# Mutating a nanobody against shikimate dehydrogenase

The target, shikimate dehydrogenase from Flavobacteriales: MDTTQTIIGFLNAIKPFLIKTMEQALILGTGGASKAVVFALKKIGIKCLCVSRLPNEQQLNYNQLNELVLKHHLLIVNTTPLGTSPNINECPNIPYQYITEKHLLVDLVYNPEETLFLKKGRKNLAKILNGKSMLIHQAEEAWKIWNS

The starting nanobody, numbered sequentially rather than by an antibody scheme: QVQLQESGGGLVQAGGSLRLSCAASGNISGDFVGGWYRQAPGKERELVASISYAGSTDYADSVKGRFTISRDNAKNTVYLQMNSLKPEDTAVYYCAALVIRGLSGSPSVDSGTQYWGQGTQVTVSS

Backbone model:
């Protein structure tokens, strides 16, 4: 998958939901997908804080997430495979009780269409997106390139 | 490498006011989220007020209209003005800061570190 198309797909998928108070994003995971997401968000002026099960000194562990972190990271992106079929009962270990209607949760997983991560967000009235929206926008951008 | 120093706590009569200060020193660049937590005896620590680097604020319902958080970026200091104090506001108040920095030589990933103050006692007598 072309990194440029991944970045464009991600940005186009989240664009309708962005609000000015989304100054900072919480990025769950530190692999290749997280790097593409961080790059995309920094291009539009959103600071990113990465969370890992095995953090370096500059990253947060999941047990360091608290109300202050969640209230000031209204965009939360899961870049981990947690919750991908068939392991649908897995989700990132974040304090979901601090999620509100001001949050946007994005899961790069698309199967199932609504992961446990997203279900917990929706239960707290957050807006949710799965990876299918990102794939659709990537395909639309690839179509434009083919026909130009 | 960041230290947080709280000041301004003490004993005050109900209805009175106090102003807490949290001065951040050390390797800090001004891009931080400041917050005040409090913990009363036998209760869980709760976030009372917070302020982003851009000035966006948030308050617990129990203090809205009475407490005001503010910041002075030139001094790297966060303030909590507490008015109309009630005995139920009695607690140890902790300053917290979430400092976000870009990694040297790699602009694609930010890093974050949380820092905590030692706490300052606020006691509101009836």
């Amino acid at each position: 998958m072309d990194t440029t198309q991944t970045i464009i797909g991600f940005l186009n998928a989240i664009k309708p939901f962005l609000i000015k108070t989304m100054e900072q994003a919480l990025i769950l995971g530190t692999g290749g997908a997280s790097k593409a997401v961080v790059f995309a968000l920094k291009k539009i002026g959103i600071k990113c804080l990465c969370v890992s099960r095995l953090p370096n000194e500059q990253q947060l562990n999941y047990n360091q997430l608290n109300e202050l972190v969640l209230k000031h990271h209204l965009l939360i992106v899961n870049t981990t495979p947690l919750g991908t079929s068939p392991n649908i009962n897995e989700c990132p270990n974040i304090p979901y009780q601090y999620i509100t209607e001001k949050h946007l949760l994005v899961d790069l997983v698309y199967n199932p269409e609504e992961t446990l991560f997203l279900k917990k967000g929706r239960k707290n009235l957050a807006k949710i997106l799965n990876g299918k929206s990102m794939l659709i926008h990537q395909a639309e951008e690839a179509w434009k390139i083919w026909n130009s | 490498q960041v230290q947080l120093q709280e000041s301004g706590g003490g004993l005050v009569q109900a209805g009175g006011s106090l102003r807490l200060s949290c001065a951040a020193s050390g390797n800090i660049s001004g891009d931080f989220v400041g917050g005040w937590y409090r913990q009363a005896p036998g209760k869980e620590r709760e976030l009372v007020a917070s302020i982003s680097y851009a000035g966006s604020t948030d308050y617990a319902d129990s203090v809205k209209g009475r407490f005001t958080i503010s910041r002075d970026n030139a001094k790297n200091t966060v303030y909590l003005q507490m008015n109309s104090l009630k005995p139920e506001d009695t607690a140890v108040y902790y300053c917290a800061a979430l400092v976000i920095r870009g990694l040297s030589g790699s602009p694609s990933v930010d890093s974050g570190t949380q820092y905590w103050g030692q706490g300052t006692q606020v006691t509101v007598s009836s």

All structures and binding outcomes here were computed, and none was measured in an experiment.

## Mutant 1

With p.Ser108Pro and p.Asp110Ala, the binder was predicted to bind far more weakly than the parent sequence. In its CDR3 loop, Ser108 had grazed the target's Val38 and Lys42, while Asp110 had formed a salt bridge with Lys42. Alanine removed that charge and proline restricted the backbone, so either might explain why no reliable pose emerged. Both were dropped.

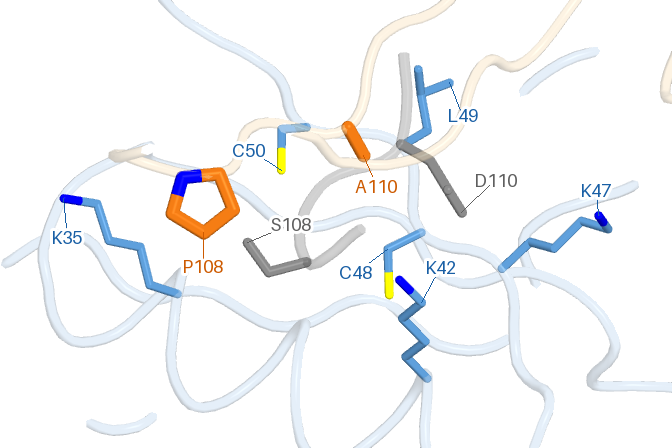
p.Asp110Ala and p.Ser108Pro near the target's Lys42 and Cys48, with old side chains gray, new ones orange and target residues blue. Dashes in these pictures mark polar contacts in a single prediction; the discussion ignores those that don't recur across predictions.

## Mutant 2

According to the prediction, p.Asp31Glu, p.Leu98Arg and p.Ile100Leu made the binder much worse at holding the target, so they were discarded. Asp31 in CDR1 had paired with the target's Lys47. In CDR3, Ile100 had brushed the target's Gln24 and His73, and Leu98 its Leu49, Val69 and His73. The new placement was uncertain, but a charged arginine beside those largely greasy residues was a plausible culprit.

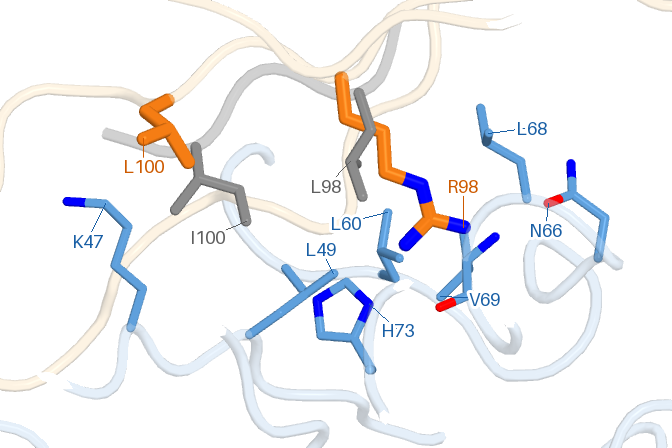
p.Leu98Arg and p.Ile100Leu overlaid on the parent's pose, near the target's Leu49, Val69 and His73.

## Mutant 3

After p.Gly35Gln and p.Ser111Thr, engagement with the target likely faded sharply. The binder's Gly35 had lain just within reach of the target's Leu68, and its Ser111 had rested against the target's Gln58. Glutamine may have needed room that glycine did not, although the model offered no dependable complex to check. The parent sequence stayed.

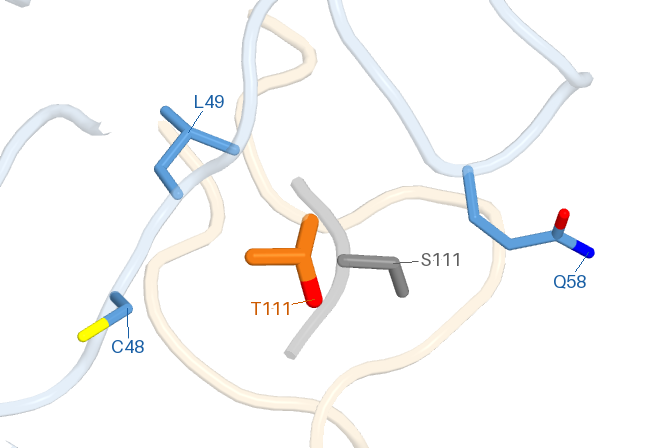
p.Ser111Thr overlaid on the parent's pose, beside the target's Leu49 and Gln58.

## Mutant 4

Introducing p.Ser50Tyr, p.Ile51Ser and p.Ser111Gln was expected to weaken binding greatly, and none was kept. In CDR2, Ser50 had hydrogen-bonded to the target's His72, which Ile51 only skimmed. Tyrosine may have crowded that spot, or losing isoleucine may have loosened the nanobody's core. With the pose unresolved, the effect of glutamine near the target's Gln58 was unknown.

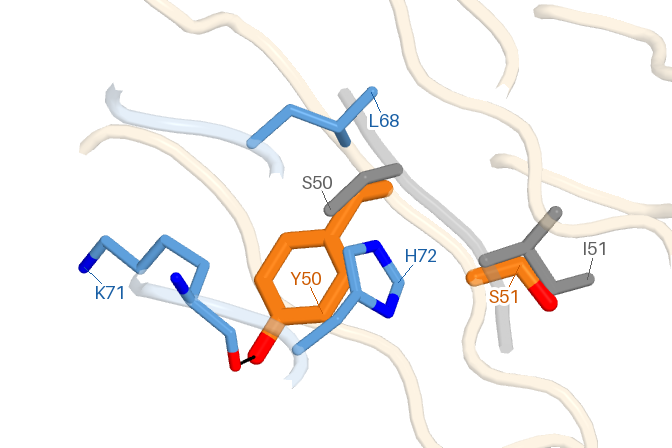
p.Ser50Tyr and p.Ile51Ser with the target's Leu68, Lys71 and His72.

## Mutant 5

Against the parent sequence, p.Ser52Val and p.Gly112Tyr were predicted to leave a far poorer binder. The binder's Ser52 had hydrogen-bonded to the target's Glu23, which valine's side chain cannot do. Its Gly112 had bonded backbone to backbone with the target's Gln58, a close approach that tyrosine might obstruct. No convincing pose remained, and both were abandoned.

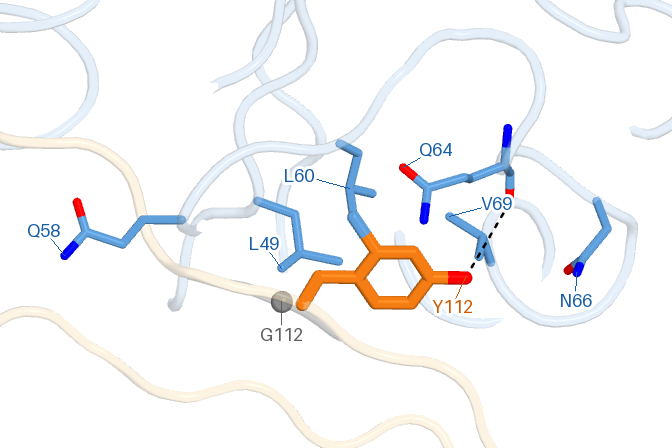
p.Gly112Tyr among the target's Leu49, Gln58 and Leu60.

## Mutant 6

The mutant carrying p.Ser50Glu and p.Pro107Tyr bound much more weakly in the model and was set aside. The binder's Pro107 had no stable partner, whereas its Ser50 had sat against the target's His72. As in mutant 4, a larger residue at position 50 accompanied an unreliable pose, suggesting limited space there.

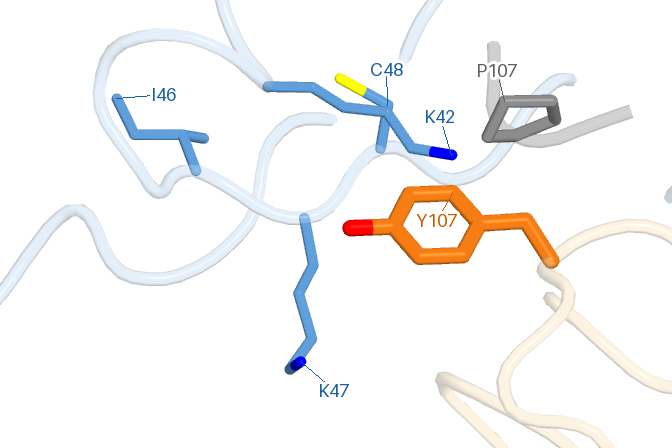
p.Pro107Tyr overlaid on the parent's pose, near the target's Lys42, Ile46 and Lys47.

## Mutant 7

Together, p.Gly35Asn, p.Ala96Ser and p.Leu98Lys made the binder far worse at holding the target, according to the prediction. The original residues had lightly touched a hydrophobic patch on the target: Gly35 and Ala96 at Leu68, and Leu98 at Leu49 and Val69. Polar replacements probably suited it badly. The model could not place this mutant with confidence, and the parent sequence stood.

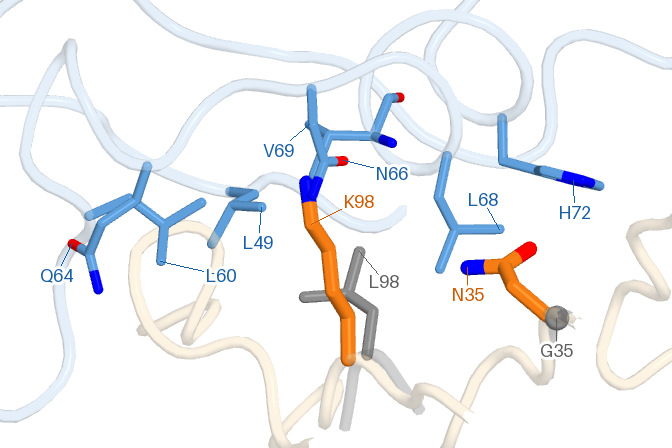
p.Leu98Lys and p.Gly35Asn overlaid on the parent's pose, near the target's Leu49, Leu68 and Val69.

## Mutant 8

With p.Tyr53Gly and p.Pro107Phe, predicted engagement intensified, and this became the parent sequence. Glycine gave up Tyr53's packing against the target's Glu23, Gln24 and Lys47, keeping just a trace of contact with Glu23. Phenylalanine, however, settled against Lys35 and Phe39 on a target helix, where a ring can cover hydrocarbon surface. Nearby, the binder's Ser106 also reached Phe39, and its Leu103 and Gly105 backbones bonded to the target's Lys42.

The ring may have anchored CDR3, though neither mutation was tested alone. The similar tyrosine in mutant 6 may have been undermined by p.Ser50Glu.

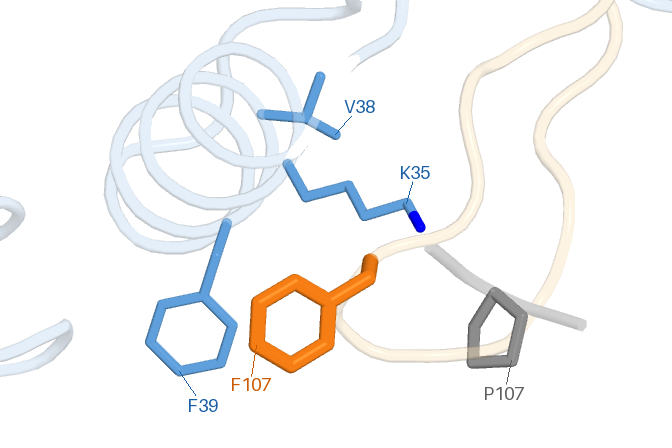
p.Pro107Phe with the target's Lys35, Val38 and Phe39, the old binder overlaid on the new pose.

## Mutant 9

Adding p.Val33Ile and p.Gln114Ile was expected to leave binding about the same. The binder's Ile33 touched the target's Leu68 and His72, as valine had. Its Ile114 traded hydrogen bonds to the target's Gln64 backbone and Asn66 for hydrophobic contact with Leu60. Elsewhere, the binder's Asp110 regained its bridge to the target's Lys42 while Gly105 lost its bond there. Gains and losses apparently balanced, and the parent sequence was retained.

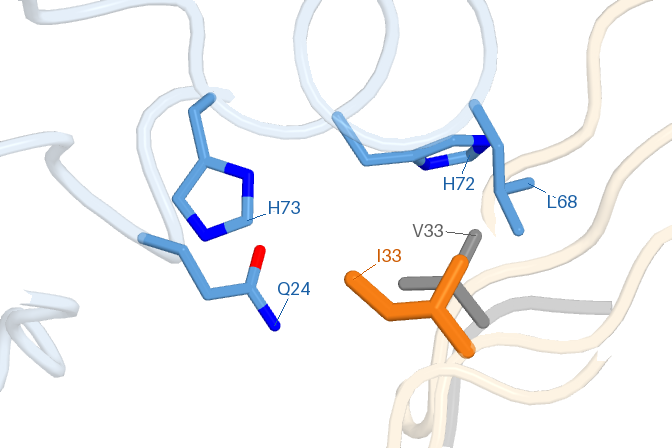
p.Val33Ile beside the target's Leu68 and His72.

## Mutant 10

Relative to the parent sequence, p.Gly35Leu, p.Gly105Tyr and p.Phe107Arg were predicted to give a much poorer binder, and were rejected. No trustworthy complex formed. Arginine replaced the ring and brought positive charge toward the target's Lys35, while tyrosine may have distorted the backbone that bonded to its Lys42. Even hydrophobic leucine at binder position 35 came with a loss, hinting that size mattered there.

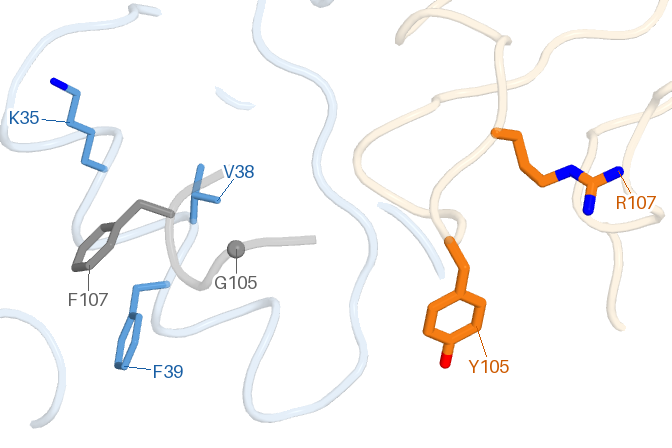
p.Phe107Arg and p.Gly105Tyr overlaid on the parent's pose, near the target's Lys35 and Phe39.

## Mutant 11

With p.Val33Arg and p.Leu103Phe, modelled binding was far weaker, so the parent sequence stayed. The binder's Val33 had nestled against the target's Leu68 and His72, probably an awkward site for a long, charged residue. Its Leu103 had touched the target's Gln58 and bonded to Lys42. Without a credible pose, the two effects could not be separated.

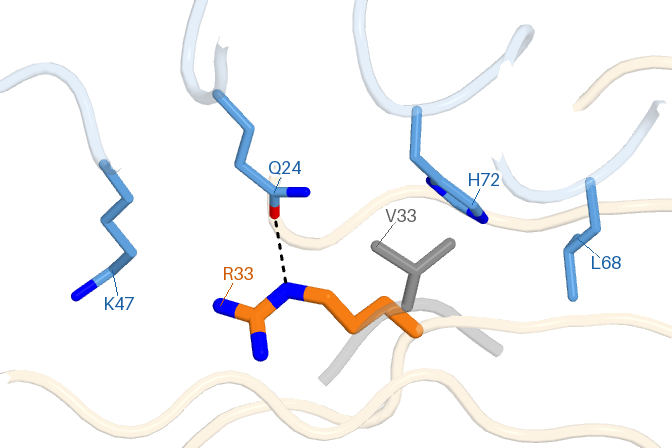
p.Val33Arg with the target's Gln24, Leu68 and His72.

## Mutant 12

The prediction had p.Ser56Thr, p.Val109Ala and p.Gln114Ile making the binder better at holding the target, and all were carried forward. The binder's Thr56 turned faint contacts into packing against the target's Thr21 and a hydrogen bond with Glu23. Its Ala109 kept the target's Val38 and Cys50 and added Cys48, perhaps because a smaller residue let the loop sit closer. Ile114 leaned on the target's Gln64 in place of the former hydrogen bonds. No single mutation could be credited.

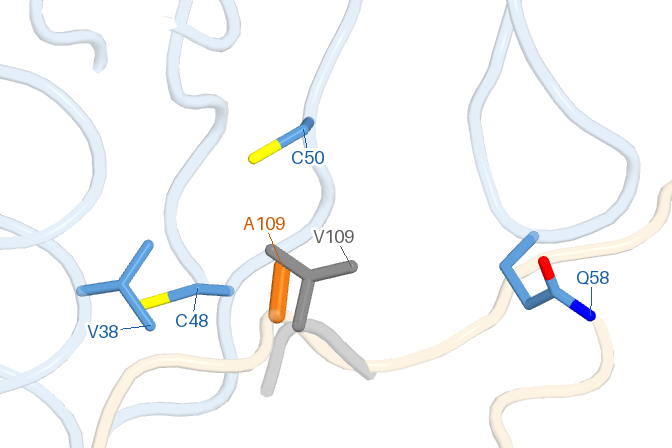
p.Val109Ala among the target's Val38, Cys48 and Cys50.

## Mutant 13

After p.Val33Ile, p.Asp58Asn and p.Ser111Arg, engagement likely intensified, giving a new parent sequence. The binder's Ile33 kept the target's Leu68 and His72, while its Asn58 gave up the salt bridge to Lys71. The long Arg111 extended contact from the target's Gln58 to Gln59, so this position could accept a larger residue despite mutants 3 and 4.

The binder's Asp110 also gained a backbone bond with the target's Cys50, and its Leu98 shifted from the target's Leu49 to Leu60. A better-seated CDR3 may have outweighed the lost bridge.

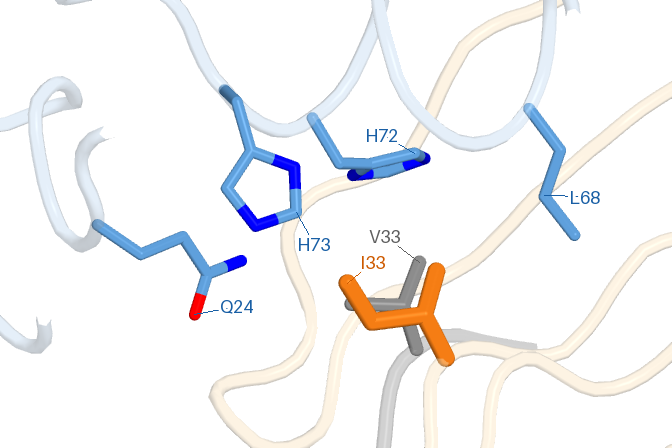
p.Val33Ile with the target's Leu68, His72 and His73.

## Mutant 14

Introducing p.Ser50Asp, p.Ser52Asn and p.Arg101Ile was expected to weaken binding, and they were dropped. The binder's Asp50 still bonded to the target's His72 and newly touched Leu68. Asn52 bonded to the target's Glu23 and His72, while Ile101, like arginine, only grazed its Gln58. These richer contacts did not explain the decline, though burying aspartate's charge beside leucine may have been costly.

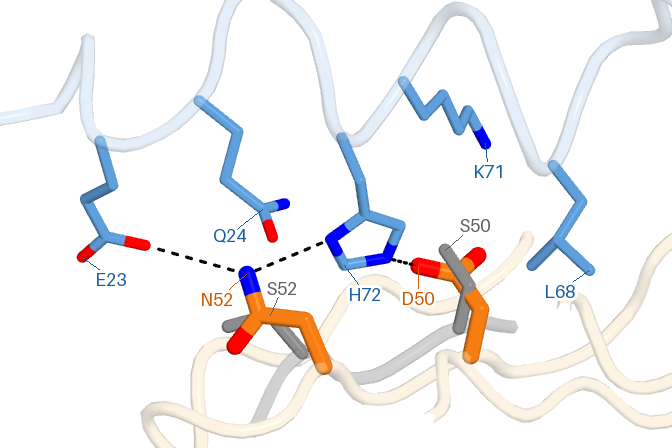
p.Ser50Asp and p.Ser52Asn with the target's Glu23, Leu68 and His72.

## Mutant 15

Against the parent sequence, p.Gly34Asn, p.Asn58Leu and p.Thr113Val left predicted binding essentially unchanged, and were not adopted. The binder's Asn34 skimmed the target's Leu68 as glycine had, and its Leu58 pressed more fully against Lys71 and His72. Val113 exchanged a hydrogen bond to the target's Glu57 backbone for contact with Gln58. Extra packing may simply have offset the lost bond.

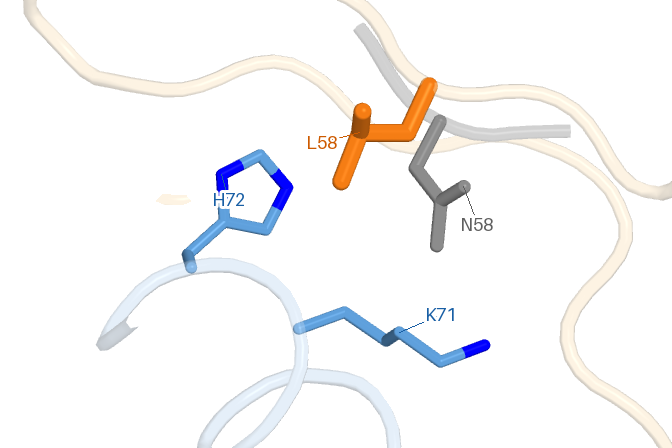
p.Asn58Leu beside the target's Lys71 and His72.

## What the target wants

The best design was mutant 13, which accumulated the mutations of mutants 8, 12 and 13. It was predicted to bind far better than the starting nanobody, with a confidently modelled interface.

Its sequence: QVQLQESGGGLVQAGGSLRLSCAASGNISGDFIGGWYRQAPGKERELVASISGAGTTNYADSVKGRFTISRDNAKNTVYLQMNSLKPEDTAVYYCAALVIRGLSGSFSADRGTIYWGQGTQVTVSS

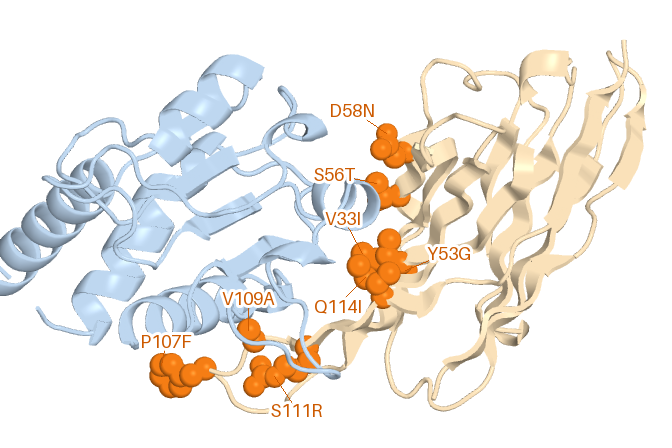
The final complex, with the target pale blue, the binder pale orange and side chains that differ from the start as orange spheres.

The predictions favored a CDR3 that lay closely along the target. That meant phenylalanine at binder position 107 against the target's Lys35 and Phe39, a small residue at 109 beside Val38, Cys48 and Cys50, and hydrophobic residues at 98 and 114 against Leu60. The backbone mattered too: binder positions 105 and 108 bonded to the target's Lys42, 110 to Cys48 and Cys50, and 112 to Leu60. Arginine fitted at 111, along the target's Gln58 and Gln59.

Outside CDR3, they favored valine or isoleucine at binder position 33, joining framework Tyr37 and Leu47 around the target's Leu68. Small hydroxyl residues suited CDR2, with Ser50 bonding to the target's His72, and Ser52 and Thr56 to its Glu23. The final design did without the original salt bridges.

The changes to avoid, all inferred from combined mutations, were charge at binder positions 33, 98 or 107, larger or acidic residues at 50, and replacement of the glycines at 35, 105 or 112.